# Substitutions in a minibinder against an archaeal manganese transport regulator

The starting design was a helical minibinder of 68 residues, modelled against the manganese transport regulator of a Thermoproteota archaeon.

Target sequence: MCIIPILLIAMISKCSKRAVEDYLKTLIEKGGDRRYIRTSEVATRLNIKPPSVTEMFRRLQQLDLVEYKPGVGARLKAKGFKRALQIQRRSSLIQRFLEEILGLSEGEAKVEACKLEHVLSDKVMAAIEQILSSRKLGTLGENRNP

Starting design: SLEDALDEILDDVAESSYEARQQFRKVFQAFLDGADKEEVKADLYELIDENDFSDEAKEKMKEAIRNA

Here is the predicted structure of the unmutated complex.
Amino acid sequence: MCIIPILLIAMISKCSKRAVEDYLKTLIEKGGDRRYIRTSEVATRLNIKPPSVTEMFRRLQQLDLVEYKPGVGARLKAKGFKRALQIQRRSSLIQRFLEEILGLSEGEAKVEACKLEHVLSDKVMAAIEQILSSRKLGTLGENRNP
Amino acid sequence: SLEDALDEILDDVAESSYEARQQFRKVFQAFLDGADKEEVKADLYELIDENDFSDEAKEKMKEAIRNA
């Protein structure tokens, strides 16, 4: 008998990759690899209700990404720090690509990078990095190509 | 790529002290801000040697950066 519990399906939906990555990015931005970040700080930053943050902090602790202390907040563990840095870098590289190669404004590029950072494959990210590295060498960005 | 090399060394960096993590983050950020690739690699080599990693970890990290 193979029955997937409705509660398990709901838990999977609430703990989406995007949600996990947004929380980790918020924690690293606030210095969460050094100090505990309070539930209220995250709730305000993400514009969501504190009980939702508390629920996610418990989930992130289950995933070994944070240490959560009720009444104090959450602090990144090593695994959480690594993943937070990886998503932060992906966001920055995507934003640069959208601005420098595709010509979006800074504001537009930031919005689109936030959408794309969770879904682009490692292969696409490697291609983006390679294109951006070629610009630093003056291949793509120079009007007077050497 | 250097991005791939940075991902490879993050396991060791994430387990390091706060001070070491901050030093590496500054170099990672310089790369994202457009710093010269070879200068970034040189800075990473120096940080690896200056921090308390095992000899095995140091060699593994340097090899990843060298191939970038």
């Amino acid at each position: 008998m193979c029955i997937i519990p409705i509660l398990l399906i709901a838990m999977i939906s609430k703990c989406s990759k995007r949600a996990v990555e947004d929380y980790l990015k918020t924690l690293i931005e606030k210095g969460g690899d050094r100090r505990y970040i309070r539930t209220s700080e995250v709730a305000t930053r993400l514009n969501i209700k504190p009980p939702s943050v508390t629920e996610m902090f418990r989930r992130l602790q289950q995933l070994d990404l944070v240490e959560y202390k009720p009444g104090v907040g959450a602090r990144l563990k090593a695994k959480g720090f690594k993943r937070a840095l990886q998503i932060q870098r992906r966001s920055s590289l995507i934003q640069r690509f959208l601005e420098e190669i595709l010509g979006l404004s800074e504001g537009e590029a930031k919005v689109e990078a936030c959408k794309l950072e969770h879904v682009l494959s490692d292969k696409v990210m490697a291609a983006i990095e390679q294109i951006l590295s070629s610009r630093k060498l003056g291949t793509l960005g120079e009007n007077r190509n050497p | 790529s250097l991005e791939d090399a940075l991902d490879e060394i993050l396991d060791d960096v994430a387990e390091s002290s706060y001070e070491a993590r901050q030093q590496f983050r500054k170099v990672f950020q310089a790369f994202l801000d457009g710093a010269d690739k070879e200068e970034v690699k040189a800075d990473l080599y120096e940080l690896i040697d200056e921090n308390d990693f095992s000899d095995e970890a140091k060699e593994k990290m340097k090899e990843a950066i060298r191939n970038a």

The binder's first helix ran along the target's Ala78, Phe81, Lys82, Leu85 and Arg89, forming salt bridges with the two basic residues. Its second helix stretched from the target's Asp33 and Arg34, across Leu85, to Leu93. Every structure and binding effect described here was predicted by computation, not measured. Each variant was built on, and compared with, the best design so far, called the working design.

1. D7V/R21N replaced binder Asp7, salt-bridged to target Arg89, and binder Arg21, which paired with target Asp33 and lay against Phe81. The variant was predicted to associate far less readily and was dropped. No reliable bound structure emerged. Removing both charge pairs probably hurt, though their effects could not be separated.

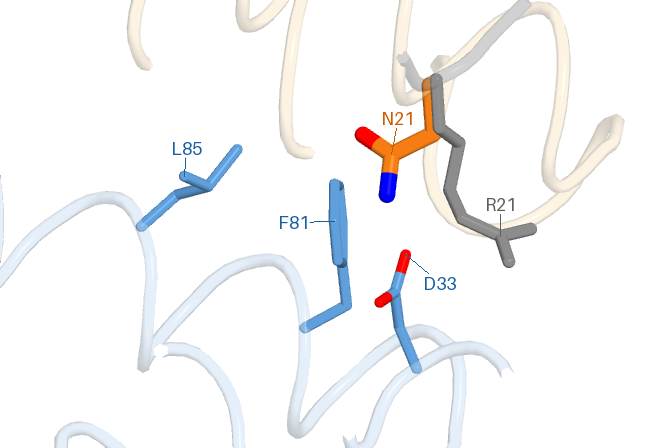
R21N overlaid on the earlier pose near Asp33, Phe81 and Leu85, with the old side chain gray, the new one orange and target residues blue. Here and below, any dashes link polar atoms that lie close in one sampled model; the text follows the consensus of the predictions, so the two can differ.

2. L32S changed a binder leucine resting on target Arg89, Ser92 and Leu93. Predicted binding was higher, and this became the working design. Ser32 gave up that packing and made a backbone hydrogen bond to target Arg96. A small polar residue may suit this partly charged patch better than a bulky hydrophobic one.

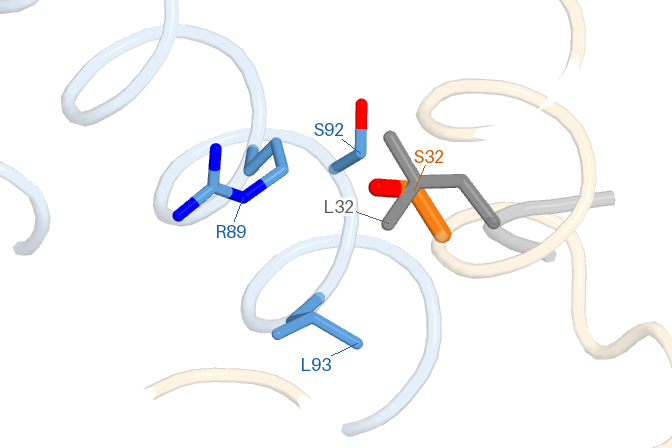
L32S beside target Arg89, Ser92 and Leu93.

3. E3R/L10F altered binder Glu3, which paired with target Arg89 but sat near the like-charged Glu129, and binder Leu10, which touched target Lys82 and Leu85. The pair was computed to be strongly affinity-lowering and was discarded. The complex could not be modelled confidently. Arg3 may have repelled Arg89, or Phe10 may have crowded the interface.

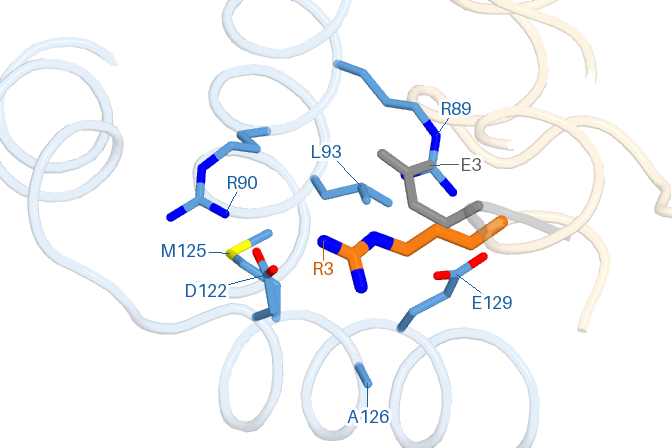
E3R with target Arg89, Leu93, Glu129 and nearby residues.

4. E3D/R21Y shortened the binder's acid beside target Arg89 and replaced its arginine at target Asp33. Predicted association fell sharply, so the working design stood. No dependable pose was found. Tyrosine cannot form a salt bridge, and aspartate has less reach than glutamate, so either could have contributed.

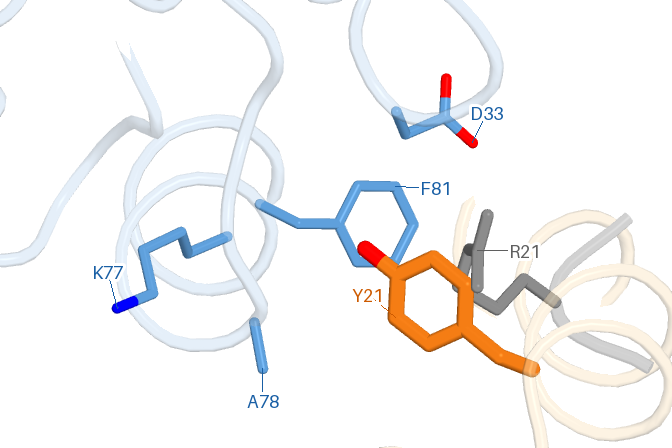
R21Y near target Asp33, Ala78 and Phe81.

5. E3Y/G34D changed binder Glu3, between target Arg89 and Glu129, and the binder's loop residue Gly34, which grazed target Arg96 and Lys136. Computed binding was much lower, and neither substitution was kept. The binder's placement was uncertain. A ring at position 3 may have been too bulky, or the loop may have needed glycine's flexibility.

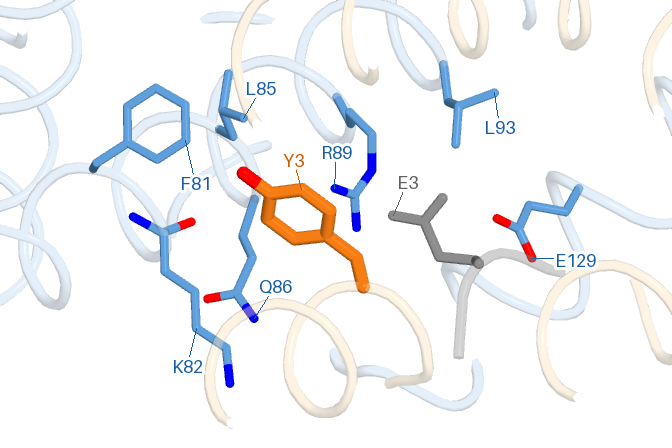
E3Y overlaid on the earlier pose near target Arg89, Leu93 and Glu129.

6. R21Y/G34Y put tyrosines in place of binder Arg21, the partner of target Asp33, and Gly34, near target Arg96. The variant was rated strongly affinity-lowering in the prediction and was set aside. It had no credible docked structure. Both positions had featured in earlier losses, but neither had been changed alone.

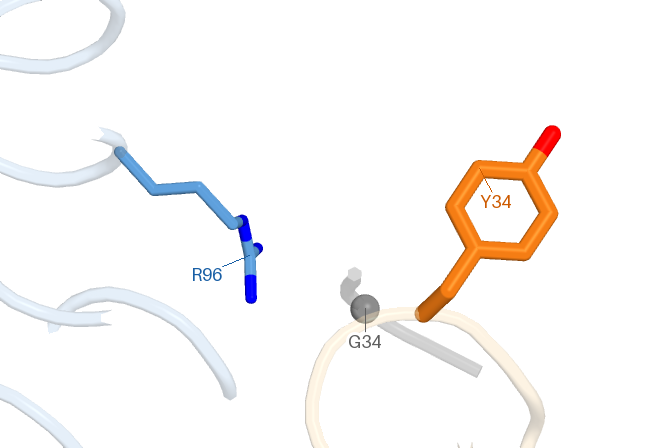
G34Y overlaid on the earlier pose beside target Arg96.

7. E3N/D33Q neutralized binder Glu3, next to target Arg89 and Glu129, and binder Asp33, which brushed target Arg96. The variant was expected to associate more readily and became the working design. Asn3 hydrogen-bonded to Arg89 and made backbone hydrogen bonds with both Arg89 and Glu129, while Gln33 remained peripheral. Binder Ser1 and Phe31 also gained contact with Glu129. Relief of charge repulsion at position 3 was a plausible reason, although Gln33 may have contributed.

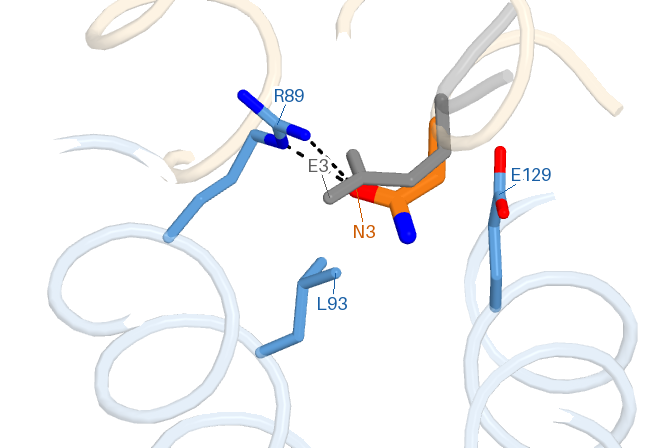
E3N among target Arg89, Leu93 and Glu129.

8. L6I/I65V changed binder Leu6, which lay against target Arg89, and Ile65, which had no lasting target contact. Predicted binding held about steady, and the working design was retained. Ile6 still touched Arg89 and Val65 stayed clear of the interface, as might be expected of conservative exchanges.

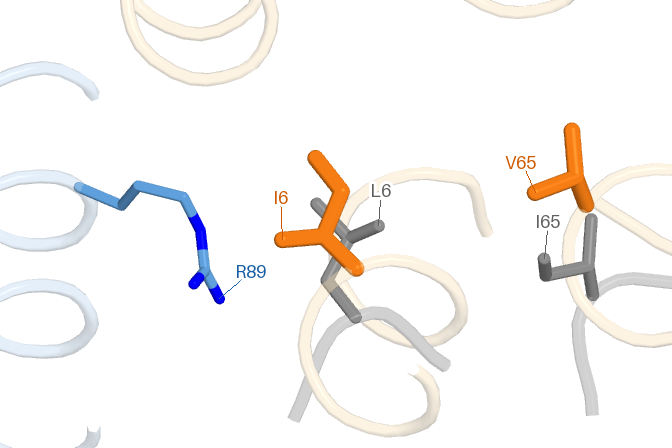
L6I/I65V, with target Arg89 drawn.

9. N3D/Y18N/R21Y replaced the binder residues contacting target Arg89 and Glu129, Arg34, and Asp33, respectively. The set was predicted to be strongly affinity-lowering and was rejected. No trustworthy pose resulted. Restoring an acid near Glu129, removing the ring from Arg34 and breaking the Asp33 salt bridge were all possible causes.

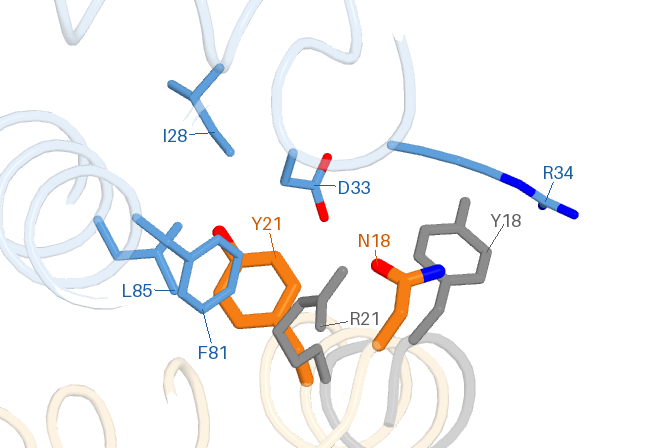
R21Y and Y18N overlaid on the earlier pose near target Asp33, Arg34 and Phe81.

10. R25K exchanged a binder arginine lying across target Ile28, Phe81 and Leu85. The variant was computed to associate less readily and was not kept. Lys25 still touched Phe81 and Leu85 but lost Ile28. Since charge was preserved, arginine's length and broad, flat end probably mattered on this hydrophobic patch.

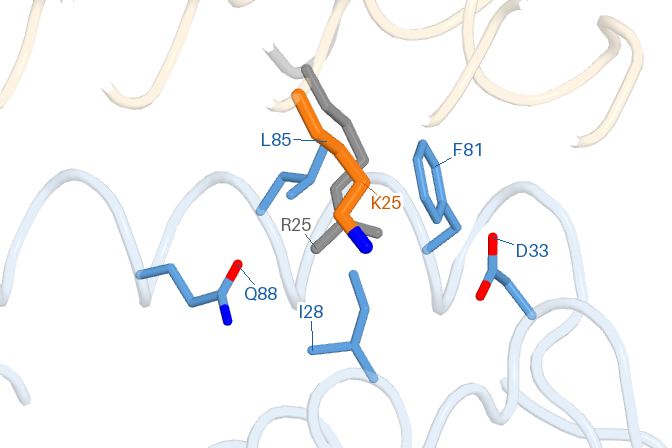
R25K against target Ile28, Phe81 and Leu85.

11. L2R changed binder Leu2, which made a backbone hydrogen bond to target Glu129. Predicted binding was far lower, and leucine stayed. Arg2 formed a salt bridge with Glu129 and a hydrogen bond to target Ser133, but binder Ser1 lost its bond to Glu129, and Asn3 lost its backbone bonds to Arg89 and Glu129. The new charge pair apparently displaced a more valuable network.

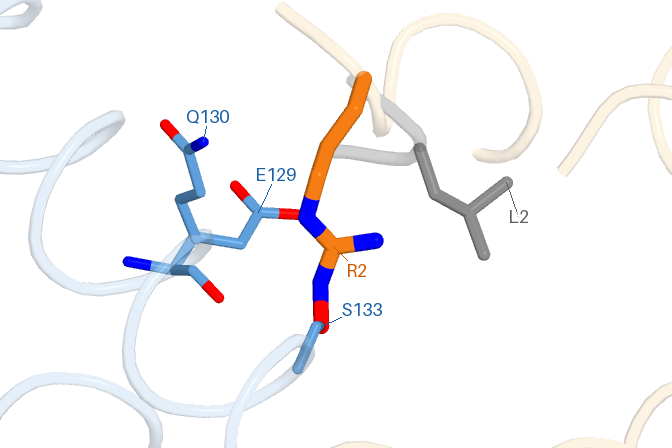
L2R beside target Glu129, Gln130 and Ser133.

12. F28L removed a binder ring resting on target Leu85. It was predicted to be affinity-lowering and was not adopted. Leu28 only skimmed Leu85 and Arg89. Although binder Asn3 gained a hydrogen bond to Glu129, Asp7 lost its bond to target Gln86, and Phe31 left Glu129. Leucine seemed too small to fill the space.

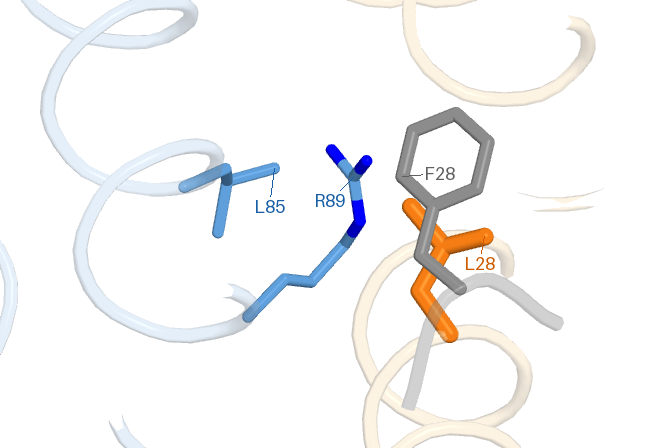
F28L near target Leu85 and Arg89.

13. L6Q/E15N/E46K changed binder Leu6, on target Arg89, Glu15, on target Ala78, and Glu46, away from the interface. Predicted association improved, making this the working design. Gln6 and Asn15 touched their partners only lightly, and Lys46 made no steady contact. Binder Asn3 traded a hydrogen bond to Arg89 for one to Glu129 and settled against Arg89. Arg21 gained packing on target Asp33, while Asp7 and Leu10 lost some packing. These mixed shifts did not clearly explain the gain.

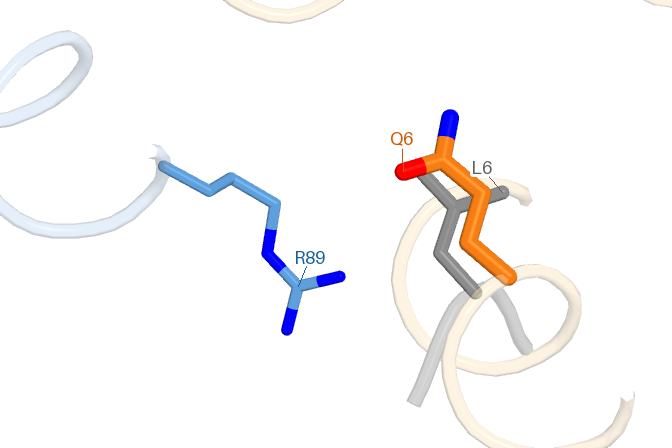
L6Q beside target Arg89.

14. D4K/R25K/Y45L changed binder Arg25, now on target Ile28 and Leu85, along with Asp4 and Tyr45, which lacked steady target contacts. Computed binding was much lower, and the variant was dropped. Lys25 kept both contacts. Hydrogen bonds appeared near the binder's N-terminus, while Asn3 and Arg21 lost packing on target Arg89 and Asp33. Contacts did not account for so large a fall; the other two substitutions may have disturbed the binder's fold.

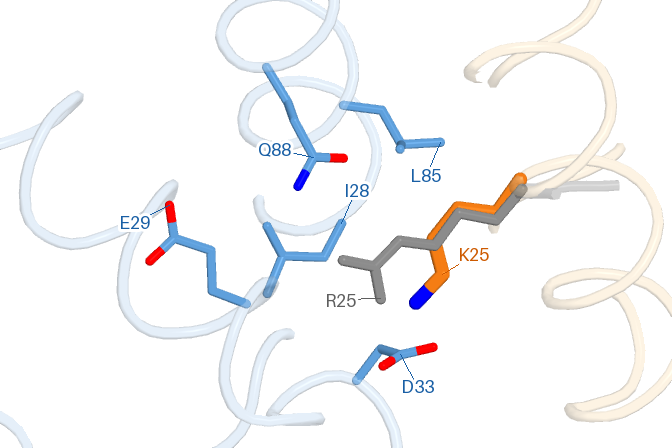
R25K near target Ile28, Asp33 and Leu85.

15. Q6I/R25K/Q29D altered binder Arg25, on target Ile28 and Leu85, and two glutamines lightly touching target Arg89 and Gln88. The combination was computed to be affinity-lowering and was discarded. Ile6 leaned on Arg89, Asp29 lost Gln88, and Lys25 held only Leu85. Lysine was a likely contributor, given its predicted cost alone.

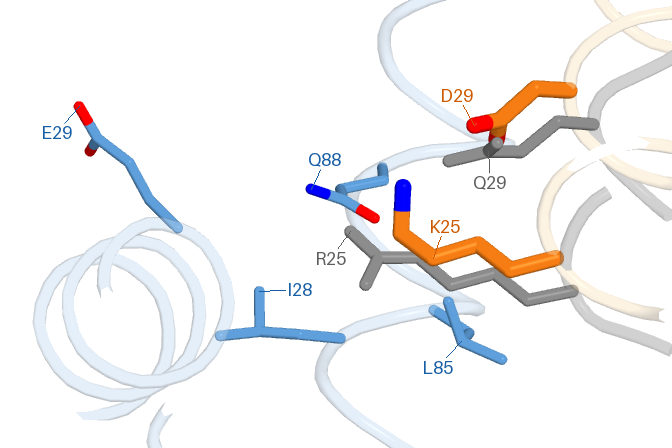
R25K and Q29D near target Ile28, Leu85 and Gln88.

16. Q6I/R25K changed the same binder residues at target Arg89 and the Ile28 patch, leaving Gln29 intact. It was predicted to associate less readily and was not carried forward. Ile6 scarcely reached Arg89, Lys25 lost Ile28, and binder Arg21 lost packing on target Asp33. Q29D was therefore not needed for a decline.

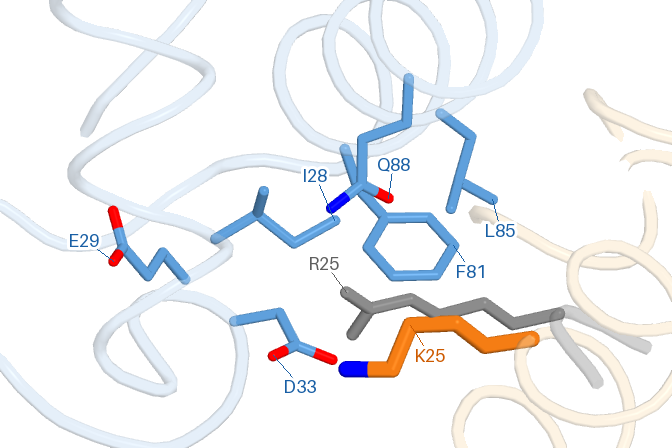
R25K with target Ile28, Phe81 and Leu85.

17. R25K/K37R swapped binder Arg25, on target Ile28 and Leu85, and Lys37, which had no steady target contact. Predicted binding was lower, and the working design stood. Lys25 retained only Leu85, and Arg37 stayed off the interface. New hydrogen bonds from binder Gln6 to target Arg89 and Gln22 to target Asp33 apparently did not offset lysine's poorer fit.

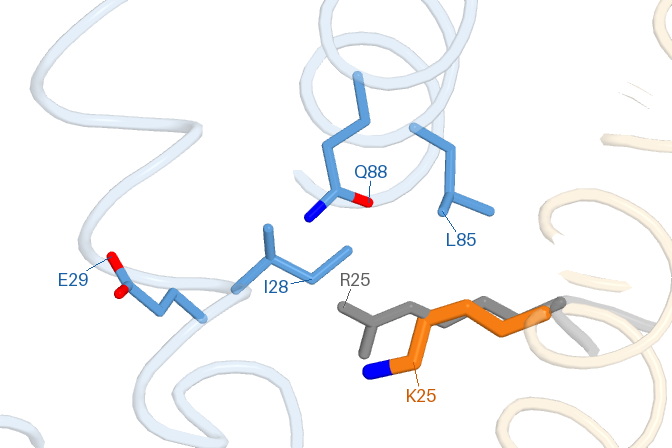
R25K near target Ile28, Leu85 and Gln88.

The best design overall was variant 13, carrying E3N/L6Q/E15N/L32S/D33Q/E46K. It had a confidently modelled interface and was predicted to bind far better than the start.

Final design: SLNDAQDEILDDVANSSYEARQQFRKVFQAFSQGADKEEVKADLYKLIDENDFSDEAKEKMKEAIRNA

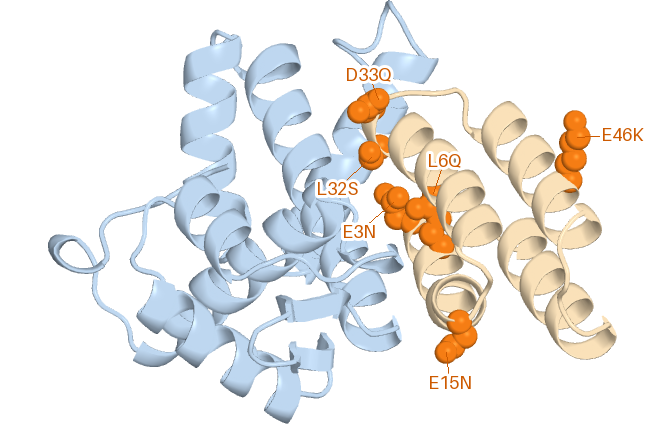
The final complex, with the target pale blue, the binder pale orange and the substituted side chains as orange spheres.

For this target, the predictions favored broad side chains over the hydrophobic patch: binder Arg25 on Ile28 and Leu85, and Phe28 on Leu85. They also favored a small polar Ser32 near target Arg89 and Arg96. Each of these preferences was tested by a single substitution. Combined substitutions suggested a neutral amide at binder position 3, between target Arg89 and Glu129, and keeping the salt bridge from binder Arg21 to target Asp33.

The rest of the modelled interface used binder acids Asp7 and Asp11 against target Arg89 and Lys82, Leu10 on Lys82 and Gln86, the small Ala14 on Ala78 and Phe81, and Tyr18 on Asp33 and Arg34. The binder's Gly34 and Ala35 made backbone hydrogen bonds with target Lys136. The predictions argued against arginine at binder position 2, lysine at 25 and leucine at 28 and, less certainly, against charge or bulk at 3 and replacing Arg21 or Gly34.